The target is a YybH family protein from Phyllobacteriaceae.

Target sequence: MSTTALSDTDIDAIKTMMSDWTTALVNQDWSQWRSYWDEDAVLMPPDHKRIVGRAELVSFASASLGKINSFAFSDWTFDGFGDLAVVTNTIRIEVDGAAPEQPQAANDQMILVRKHADGNWLIHKVIFNGSAAA

Starting nanobody, numbered sequentially along the chain: QVQLQESGGGLVQAGGSLRLSCAASGTVIEYLTGGWYRQAPGKEREFVATISPTDRPRYADSVKGRFTISRDNAKNTVYLQMNSLKPEDTAVYYCAVYSTVFSSRGGLYAYWGQGTQVTVSS

Computed backbone of the complex, before any changes:
């Protein structure tokens, strides 16, 4: 067997980190939000250039994501071994300025996370697509 | 606090040119779609041009070949070069910047400028 499934403890830790990460985003706590990323992490949003490193990630998020009122994940899958995991899920968000009649957006996301020597899981790479309705 | 400051409007003869500028503060336009819209008296605001974060422009059919949208991310500024102006281009021109990251339709989260008057005399 070339791949060992993540432990339940690892999966719970990743879910907790991702929940705290999105809570920090909703609160616009950029100091806390950036701390969940690797220093050299990469974000690849749809129809945007790659965003590299913590400083650029904060600059992008504060400019592009607006005030997010809620952020939720569903449809989780986990794969990985050792100190590396791939998470897939669906993002659903609500932002300021989105009227109730606006189409709900759902984005599929793939996240690469790494467990560091201190036992903490951090976000290493993120890619997400545009809305399926697009 | 996000602010957009348009400049470069004015009175010009038909066939002439103007360059509009939209300087942004309080945000980073590099990550946003920039756009120009216009409103003539008694008409609804209409799309003129947009430029995506990957520098892909789009134009209304009425301005294609005459207008060019561009941006300078170092100056945090969006531009509209307007050539071969016609009296029907007369309008208040509005700058907008917005995100399309979580929207398939654009414009869900937008900032608008105050507008600048462009008047094209025959």
């Amino acid at each position: 067997m070339s791949t060992t499934a993540l432990s339940d403890t690892d999966i719970d830790a990743i879910k907790t980190m991702m929940s705290d990460w999105t809570t920090a985003l909703v609160n616009q706590d950029w100091s806390q939000w950036r701390s969940y990323w690797d220093e050299d992490a990469v974000l690849m949003p749809p129809d945007h250039k790659r965003i590299v490193g913590r400083a650029e990630l904060v600059s992008f998020a504060s400019a592009s994501l607006g005030k997010i009122n809620s952020f939720a994940f569903s449809d989780w899958t986990f794969d990985g071994f050792g100190d590396l995991a791939v998470v897939t899920n669906t993002i659903r968000i609500e932002v300021d300025g989105a009227a109730p009649e606006q189409p709900q957006a759902a984005n599929d996301q793939m996240i690469l996370v790494r467990k560091h020597a201190d036992g903490n899981w951090l976000i290493h790479k993120v890619i997400f697509n545009g809305s399926a309705a697009a | 606090q996000v602010q957009l400051q348009e400049s470069g409007g004015g009175l010009v003869q038909a066939g002439g040119s103007l360059r509009l500028s939209c300087a942004a503060s309080g945000t980073v336009i590099e990550y946003l779609t920039g756009g120009w819209y216009r409103q003539a008296p008694g008409k609804e605001r209409e799309f003129v041009a947009t430029i995506s974060p990957t520098d892909r422009p789009r134009y209304a059919d009425s301005v294609k070949g005459r207008f060019t949208i561009s941006r300078d991310n170092a100056k945090n500024t969006v531009y509209l070069q307007m050539n071969s102006l016609k009296p029907e281009d007369t309008a208040v021109y509005y700058c907008a910047v917005y995100s399309t990251v979580f929207s398939s339709r654009g414009g869900l989260y937008a900032y608008w400028g105050q507008g600048t008057q462009v008047t094209v005399s025959s």

All structures and outcomes here are computed predictions, and none has been tested by experiment.

## Trial 1: Two arginines

What does S104→R + Y109→R do in the binder's CDR3 loop?

Result: Computed binding is about unchanged, and the starting design remains the parent sequence. S104 has no regular partner, and R104 only grazes target A105, S131 and A133. Y109 rests against target G66, a contact that R109 gives up, so neither arginine finds a firm place on the target.

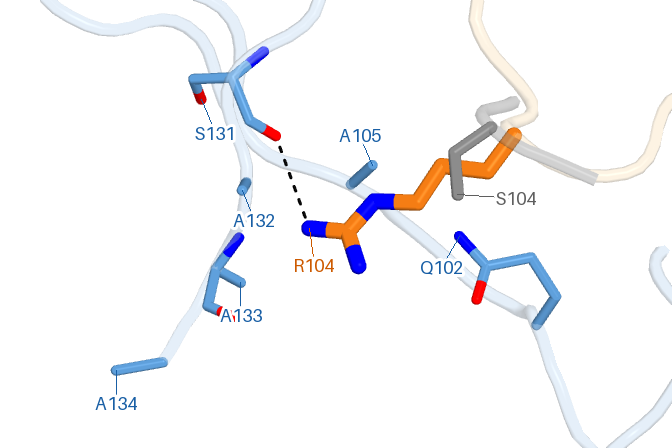
S104→R near target A105, S131 and A133, with the old side chain gray, the new one orange and target residues blue. Dashes in these pictures mark polar contacts in a single prediction; some don't hold up in repeat predictions, and the text doesn't count them.

## Trial 2: Threonine and alanine in CDR1

How does the binder fare with V28→T + Y31→A?

Result: The pair is strongly disfavored by the calculation. In the parent sequence, Y31 lies against target I51, S59 and F60, hydrogen-bonds to E56, and makes backbone hydrogen bonds to H48 and S64. Binder V28 only skims the surface. The variant cannot be placed reliably, but removal of the tyrosine ring seems the likelier cause.

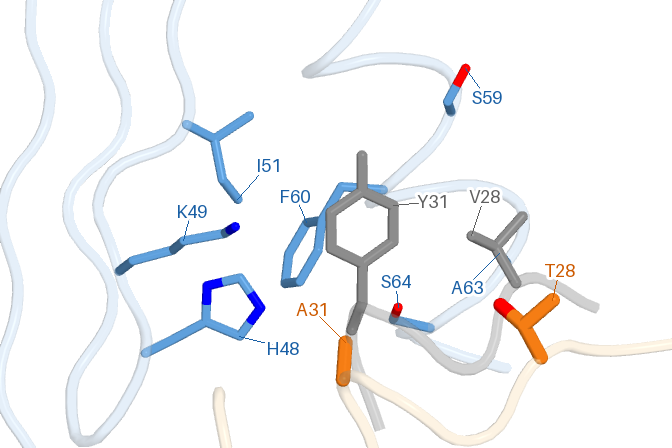
Y31→A and V28→T, with target I51, S59, F60 and A63.

## Trial 3: Moving the CDR1 aromatics

What follows from T27→F + E30→Y + Y31→I?

Result: Computed binding goes down sharply, and no clear binding position emerges. The swaps remove both the salt bridge from binder E30 to target K49 and the ring at 31. Isoleucine is hydrophobic, but probably cannot match tyrosine's broad, flat contact. The individual effects remain unresolved.

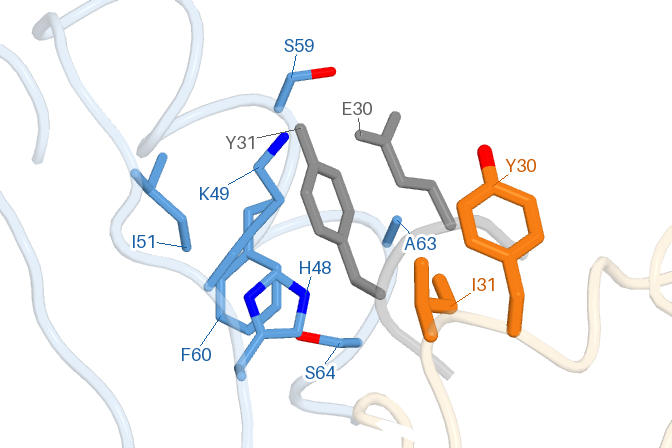
Y31→I and E30→Y, with target H48, K49, I51 and F60.

## Trial 4: Positions 32, 104 and 105

Is L32→P + S104→N + R105→I expected to help or hurt?

Result: It is expected to hurt badly, leaving the binder's placement uncertain. Lost contacts explain little, since L32 only brushes target A63 and S64 and the other two residues have no lasting partner. Proline restricts the backbone and might distort the loop beside binder Y31.

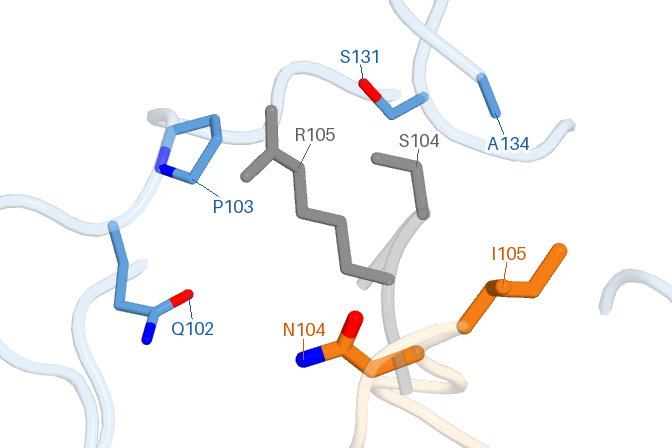
R105→I and S104→N, with target Q102, P103, S131 and A134.

## Trial 5: Smaller residues in three loops

What is the effect of V28→A + P53→G + F102→S?

Result: The variant is expected to be a weaker binder, with no dependable fit to the target. In the parent sequence, P53 in CDR2 sits against target H48, and F102 in CDR3 nestles among target L65, I93 and F128. Small, polar serine seems a poor match for that hydrophobic cluster, and glycine may also loosen CDR2.

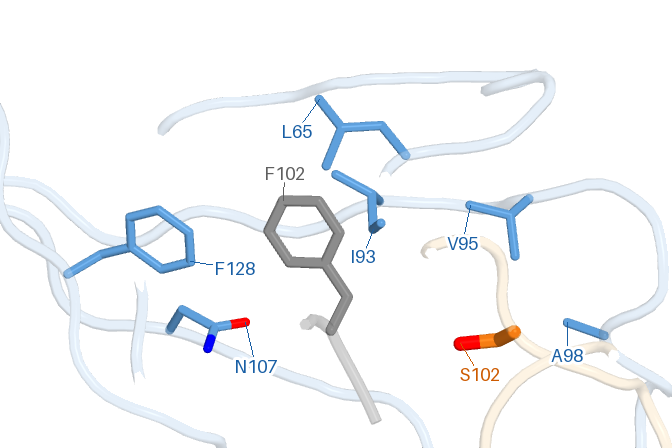
F102→S, with target L65, I93, N107 and F128.

## Trial 6: Three neighbors in CDR3

How does the calculation treat G106→R + G107→P + L108→I?

Result: The set is favored and becomes the parent sequence. L108 hardly reaches the target, whereas I108 settles against the hydrophobic target residue V95. R106 grazes target Q102, and P107 has no regular contact, though replacing two glycines may stiffen the loop. Binder F102 gains a backbone hydrogen bond to target N107. The predicted gain comes despite the loss of E30's salt bridge to target K49.

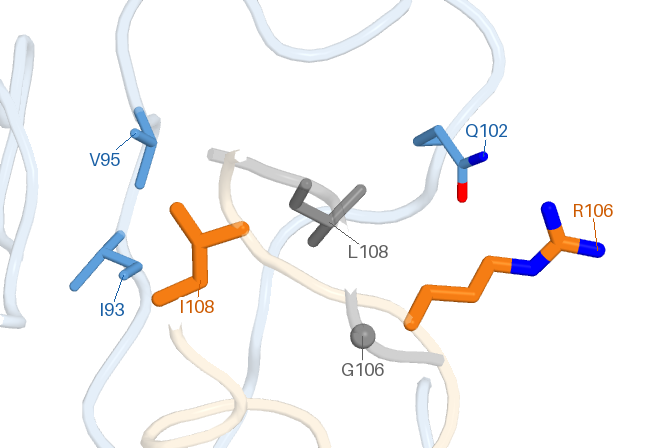
L108→I and G106→R, with target I93, V95 and Q102.

## Trial 7: Positions 31, 99 and 101

What happens with Y31→R + S99→T + V101→Y?

Result: These swaps are predicted to destabilize the complex severely, and its arrangement becomes unclear. Besides replacing Y31, they alter S99, which hydrogen-bonds to the backbone of target S64, and V101, which fits against target H48, F60 and F128. Extra bulk at 99 or 101 may crowd the interface, but no swap can be singled out.

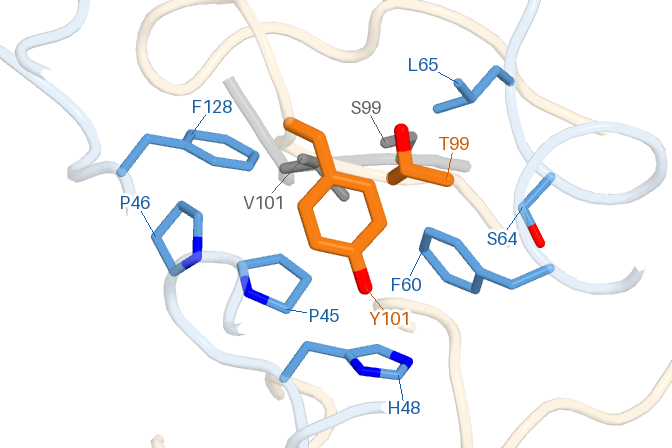
V101→Y and S99→T, with target H48, F60, S64 and F128.

## Trial 8: Two tyrosines out, one in

Where does Y31→L + R105→Y + Y109→D take computed binding?

Result: It falls steeply, with no trustworthy model of the complex. Y31 again loses its ring. So does Y109, which in the parent sequence lies on target S64 and G66 and hydrogen-bonds to the backbone of A63. Aspartate may be costly to bury against this uncharged stretch.

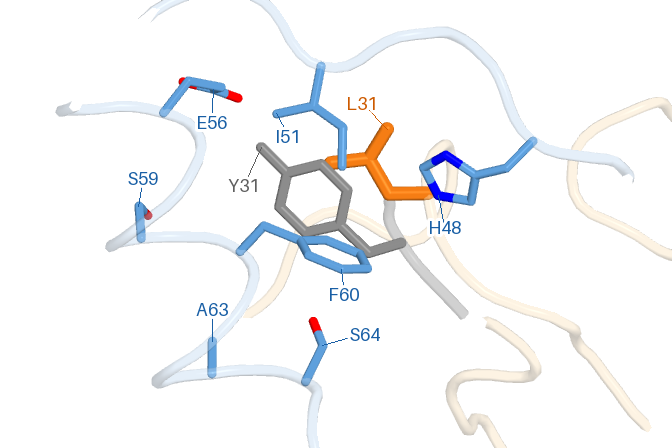
Y31→L, with target H48, I51, E56, S59 and F60.

## Trial 9: A lysine and a leucine

What comes of P53→K + I108→L?

Result: A much weaker binder is expected, and its position is unresolved. The swaps alter P53's contact with target H48 and I108's with target V95. Since the starting design accommodates L108, suspicion falls mainly on the long, charged lysine that replaces a compact, rigid proline.

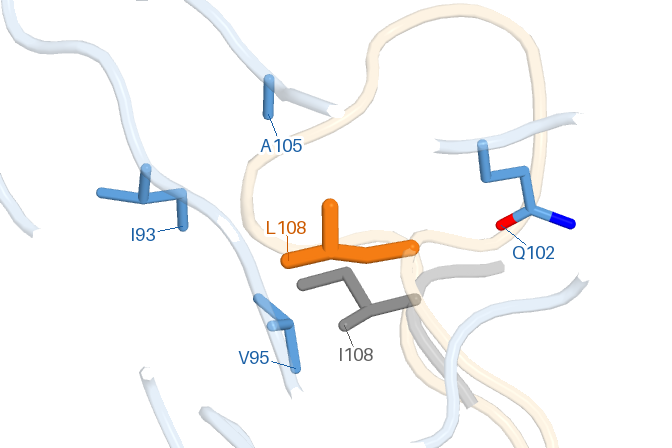
I108→L, with target I93, V95, Q102 and A105.

## Trial 10: Replacing three hydroxyl side chains

How does T54→I + S103→N + Y109→L compare with the parent sequence?

Result: Computed binding goes up, and all three swaps are carried forward. I54 gives up threonine's hydrogen bond to target D47 but still leans on D47 and H48. L109 likewise loses the bond to target A63 while staying against S64 and G66. N103 adds a hydrogen bond to the backbone of target S131, where serine has no steady partner. That bond, or better nonpolar packing, may outweigh the losses.

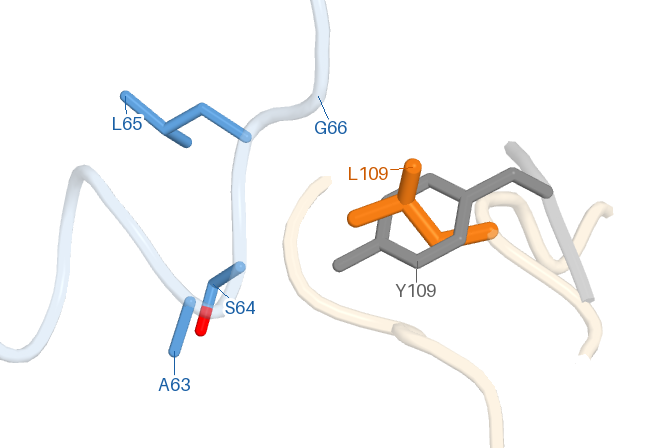
Y109→L, with target A63, S64, L65 and G66.

## Trial 11: Two acids and a tyrosine

What does the calculation make of Y31→D + P53→Y + F102→E?

Result: The combination is heavily disfavored and yields no convincing complex. Y31 normally meets target I51 and F60, while F102 meets target L65, I93 and F128. Carboxylates would have to shed water to occupy these hydrophobic sites, a likely penalty. Tyrosine at 53 may also fit poorly beside target H48.

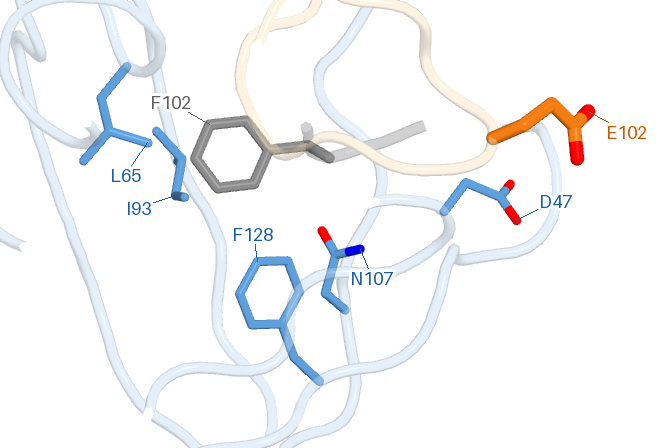
F102→E, with target L65, I93, N107 and F128.

## Trial 12: Positions 31, 32 and 99

How does the complex respond to Y31→G + L32→Q + S99→D?

Result: A large destabilization is predicted, and the binder finds no definite position. Glycine leaves no side chain to cover target I51, S59 and F60. Aspartate cannot ordinarily donate a hydrogen bond as serine can, so the link from 99 to the backbone of target S64 may suffer too.

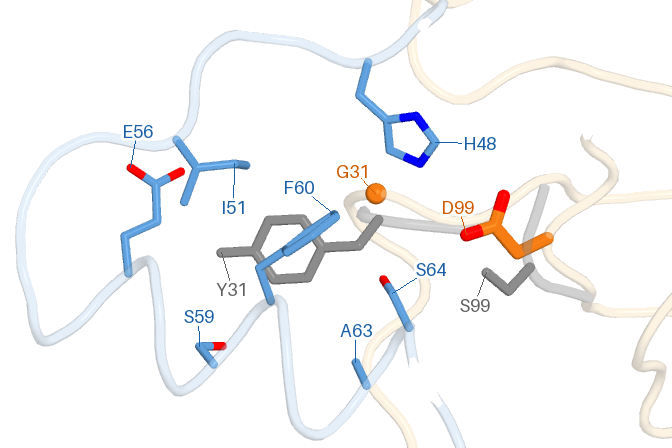
Y31→G and S99→D, with target I51, S59, F60 and S64.

## Trial 13: Along CDR3

What is expected of S104→P + R106→Y + A110→E?

Result: The variant is expected to be a stronger binder and becomes the parent sequence. R106 rests on target A133, whereas Y106 lies against target Q102 and P103. Aromatic rings often pair well with proline, which may contribute here. P104 just brushes target S131, and position 110 has no steady contact before or after. Binder V101 meanwhile loses contact with target F60 and S64.

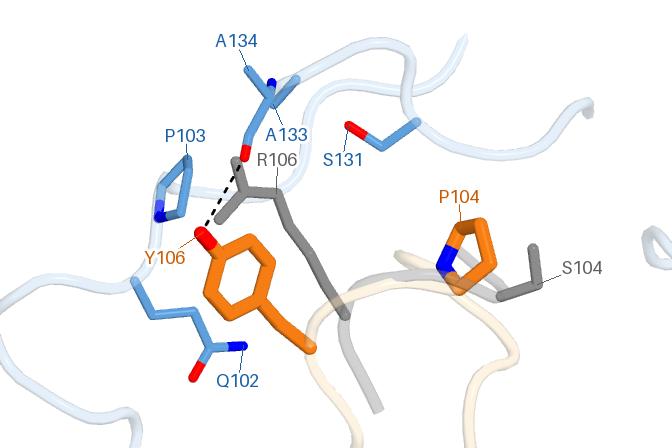
R106→Y and S104→P, with target Q102, P103, S131 and A133.

## Trial 14: Positions 52 and 100

Does S52→N + T100→L shift computed binding?

Result: The pair is predicted to stabilize the complex and joins the parent sequence. Direct contacts do not explain why, as neither old residue has a regular partner, N52 only grazes target D47, and L100 adds no steady contact. The effect may be indirect. Binder F102 now reaches target F71 and binder I108 reaches target I68, although V101 loses target L65.

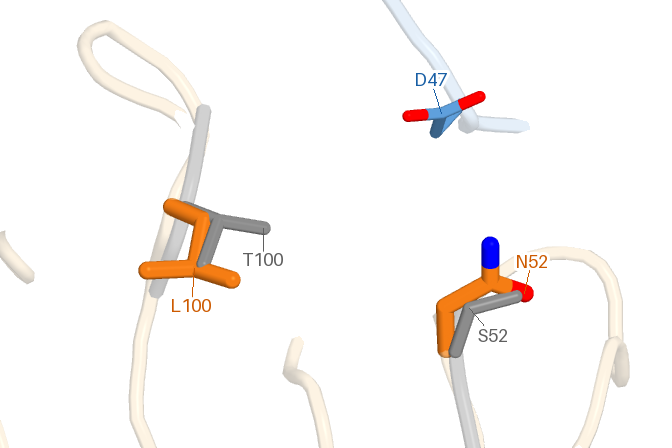
S52→N and T100→L, with target D47.

## Trial 15: A lysine and a phenylalanine

What does Y31→K + L109→F do?

Result: It is expected to hurt considerably. K31 forms a salt bridge with target E56, makes backbone hydrogen bonds to H48 and S64, and touches F60 and A63, but loses tyrosine's packing with I51 and S59. F109 keeps target G66 and loses S64, and the binder's contacts with target F71 and I68 also disappear. The added polar bonds apparently cannot repay the lost packing, though either swap could be responsible.

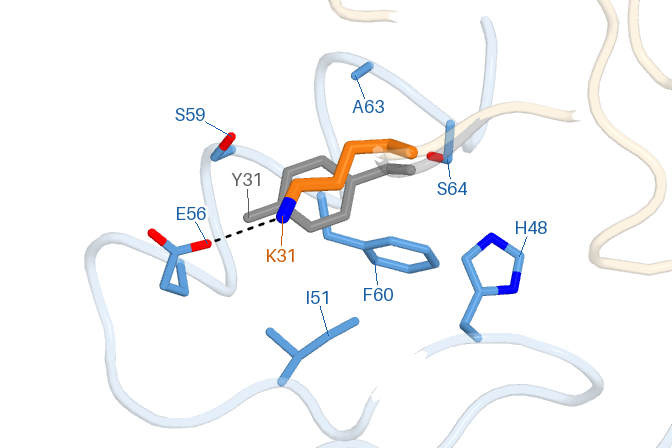
Y31→K, with target H48, I51, E56, S59 and F60.

## Trial 16: Serine and asparagine in CDR3

How does the design fare with F102→S + L109→N?

Result: Computed binding drops a long way. F102 contacts target L65, F71, I93 and F128 and makes a backbone hydrogen bond to N107, but S102 retains only I93. N109 trades packing against target S64 and G66 for a hydrogen bond to the backbone of A63. Vacating the hydrophobic cluster is probably the larger cost.

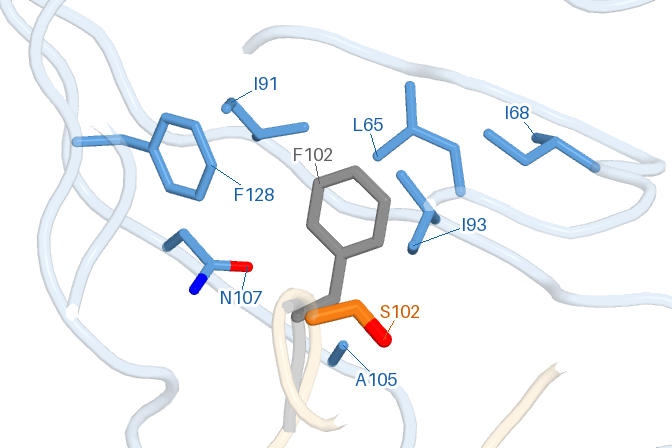
F102→S, with target L65, I93, N107 and F128.

## What the predictions favor

The best design comes from trial 14 and is predicted to bind far better than the start, with a confidently modelled interface. It combines the swaps of trials 6, 10, 13 and 14.

Final sequence: QVQLQESGGGLVQAGGSLRLSCAASGTVIEYLTGGWYRQAPGKEREFVATINPIDRPRYADSVKGRFTISRDNAKNTVYLQMNSLKPEDTAVYYCAVYSLVFNPRYPILEYWGQGTQVTVSS

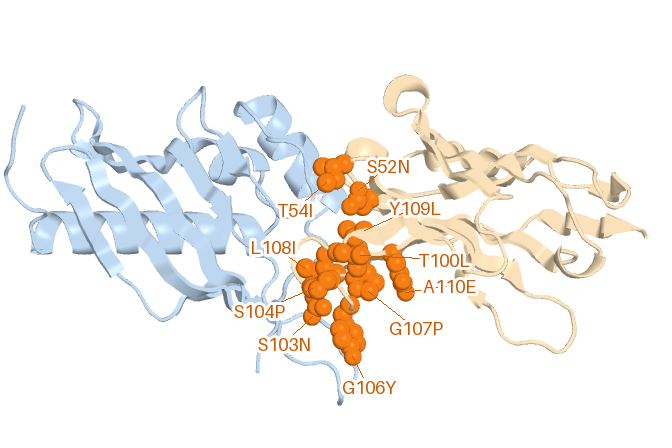
The whole final complex, with the target pale blue, the binder pale orange and side chains that differ from the start as orange spheres.

The predictions favor two aromatic anchors on the binder: Y31 against target I51, S59 and F60, and F102 among target L65, F71, I93 and F128. Every trial replacing either lowers computed binding, although neither is ever changed alone. Around them, the favored designs keep compact residues, with P53 on target H48, V101 on target H48 and F128, and S99 hydrogen-bonded to the backbone of target S64.

Further out, the calculation favors combinations that supply nonpolar surface. These place I54 on target D47 and H48, Y106 on target Q102 and P103, I108 on target L65, I68 and V95, and L109 on target S64 and G66.

Salt bridges appear less important, since the best design has none and even tolerates binder E30 near the like charge of target E56. The predictions argue against small or charged residues at either anchor and aliphatic substitutes for Y31. More tentatively, they also discourage replacing P53 or placing proline at binder position 32.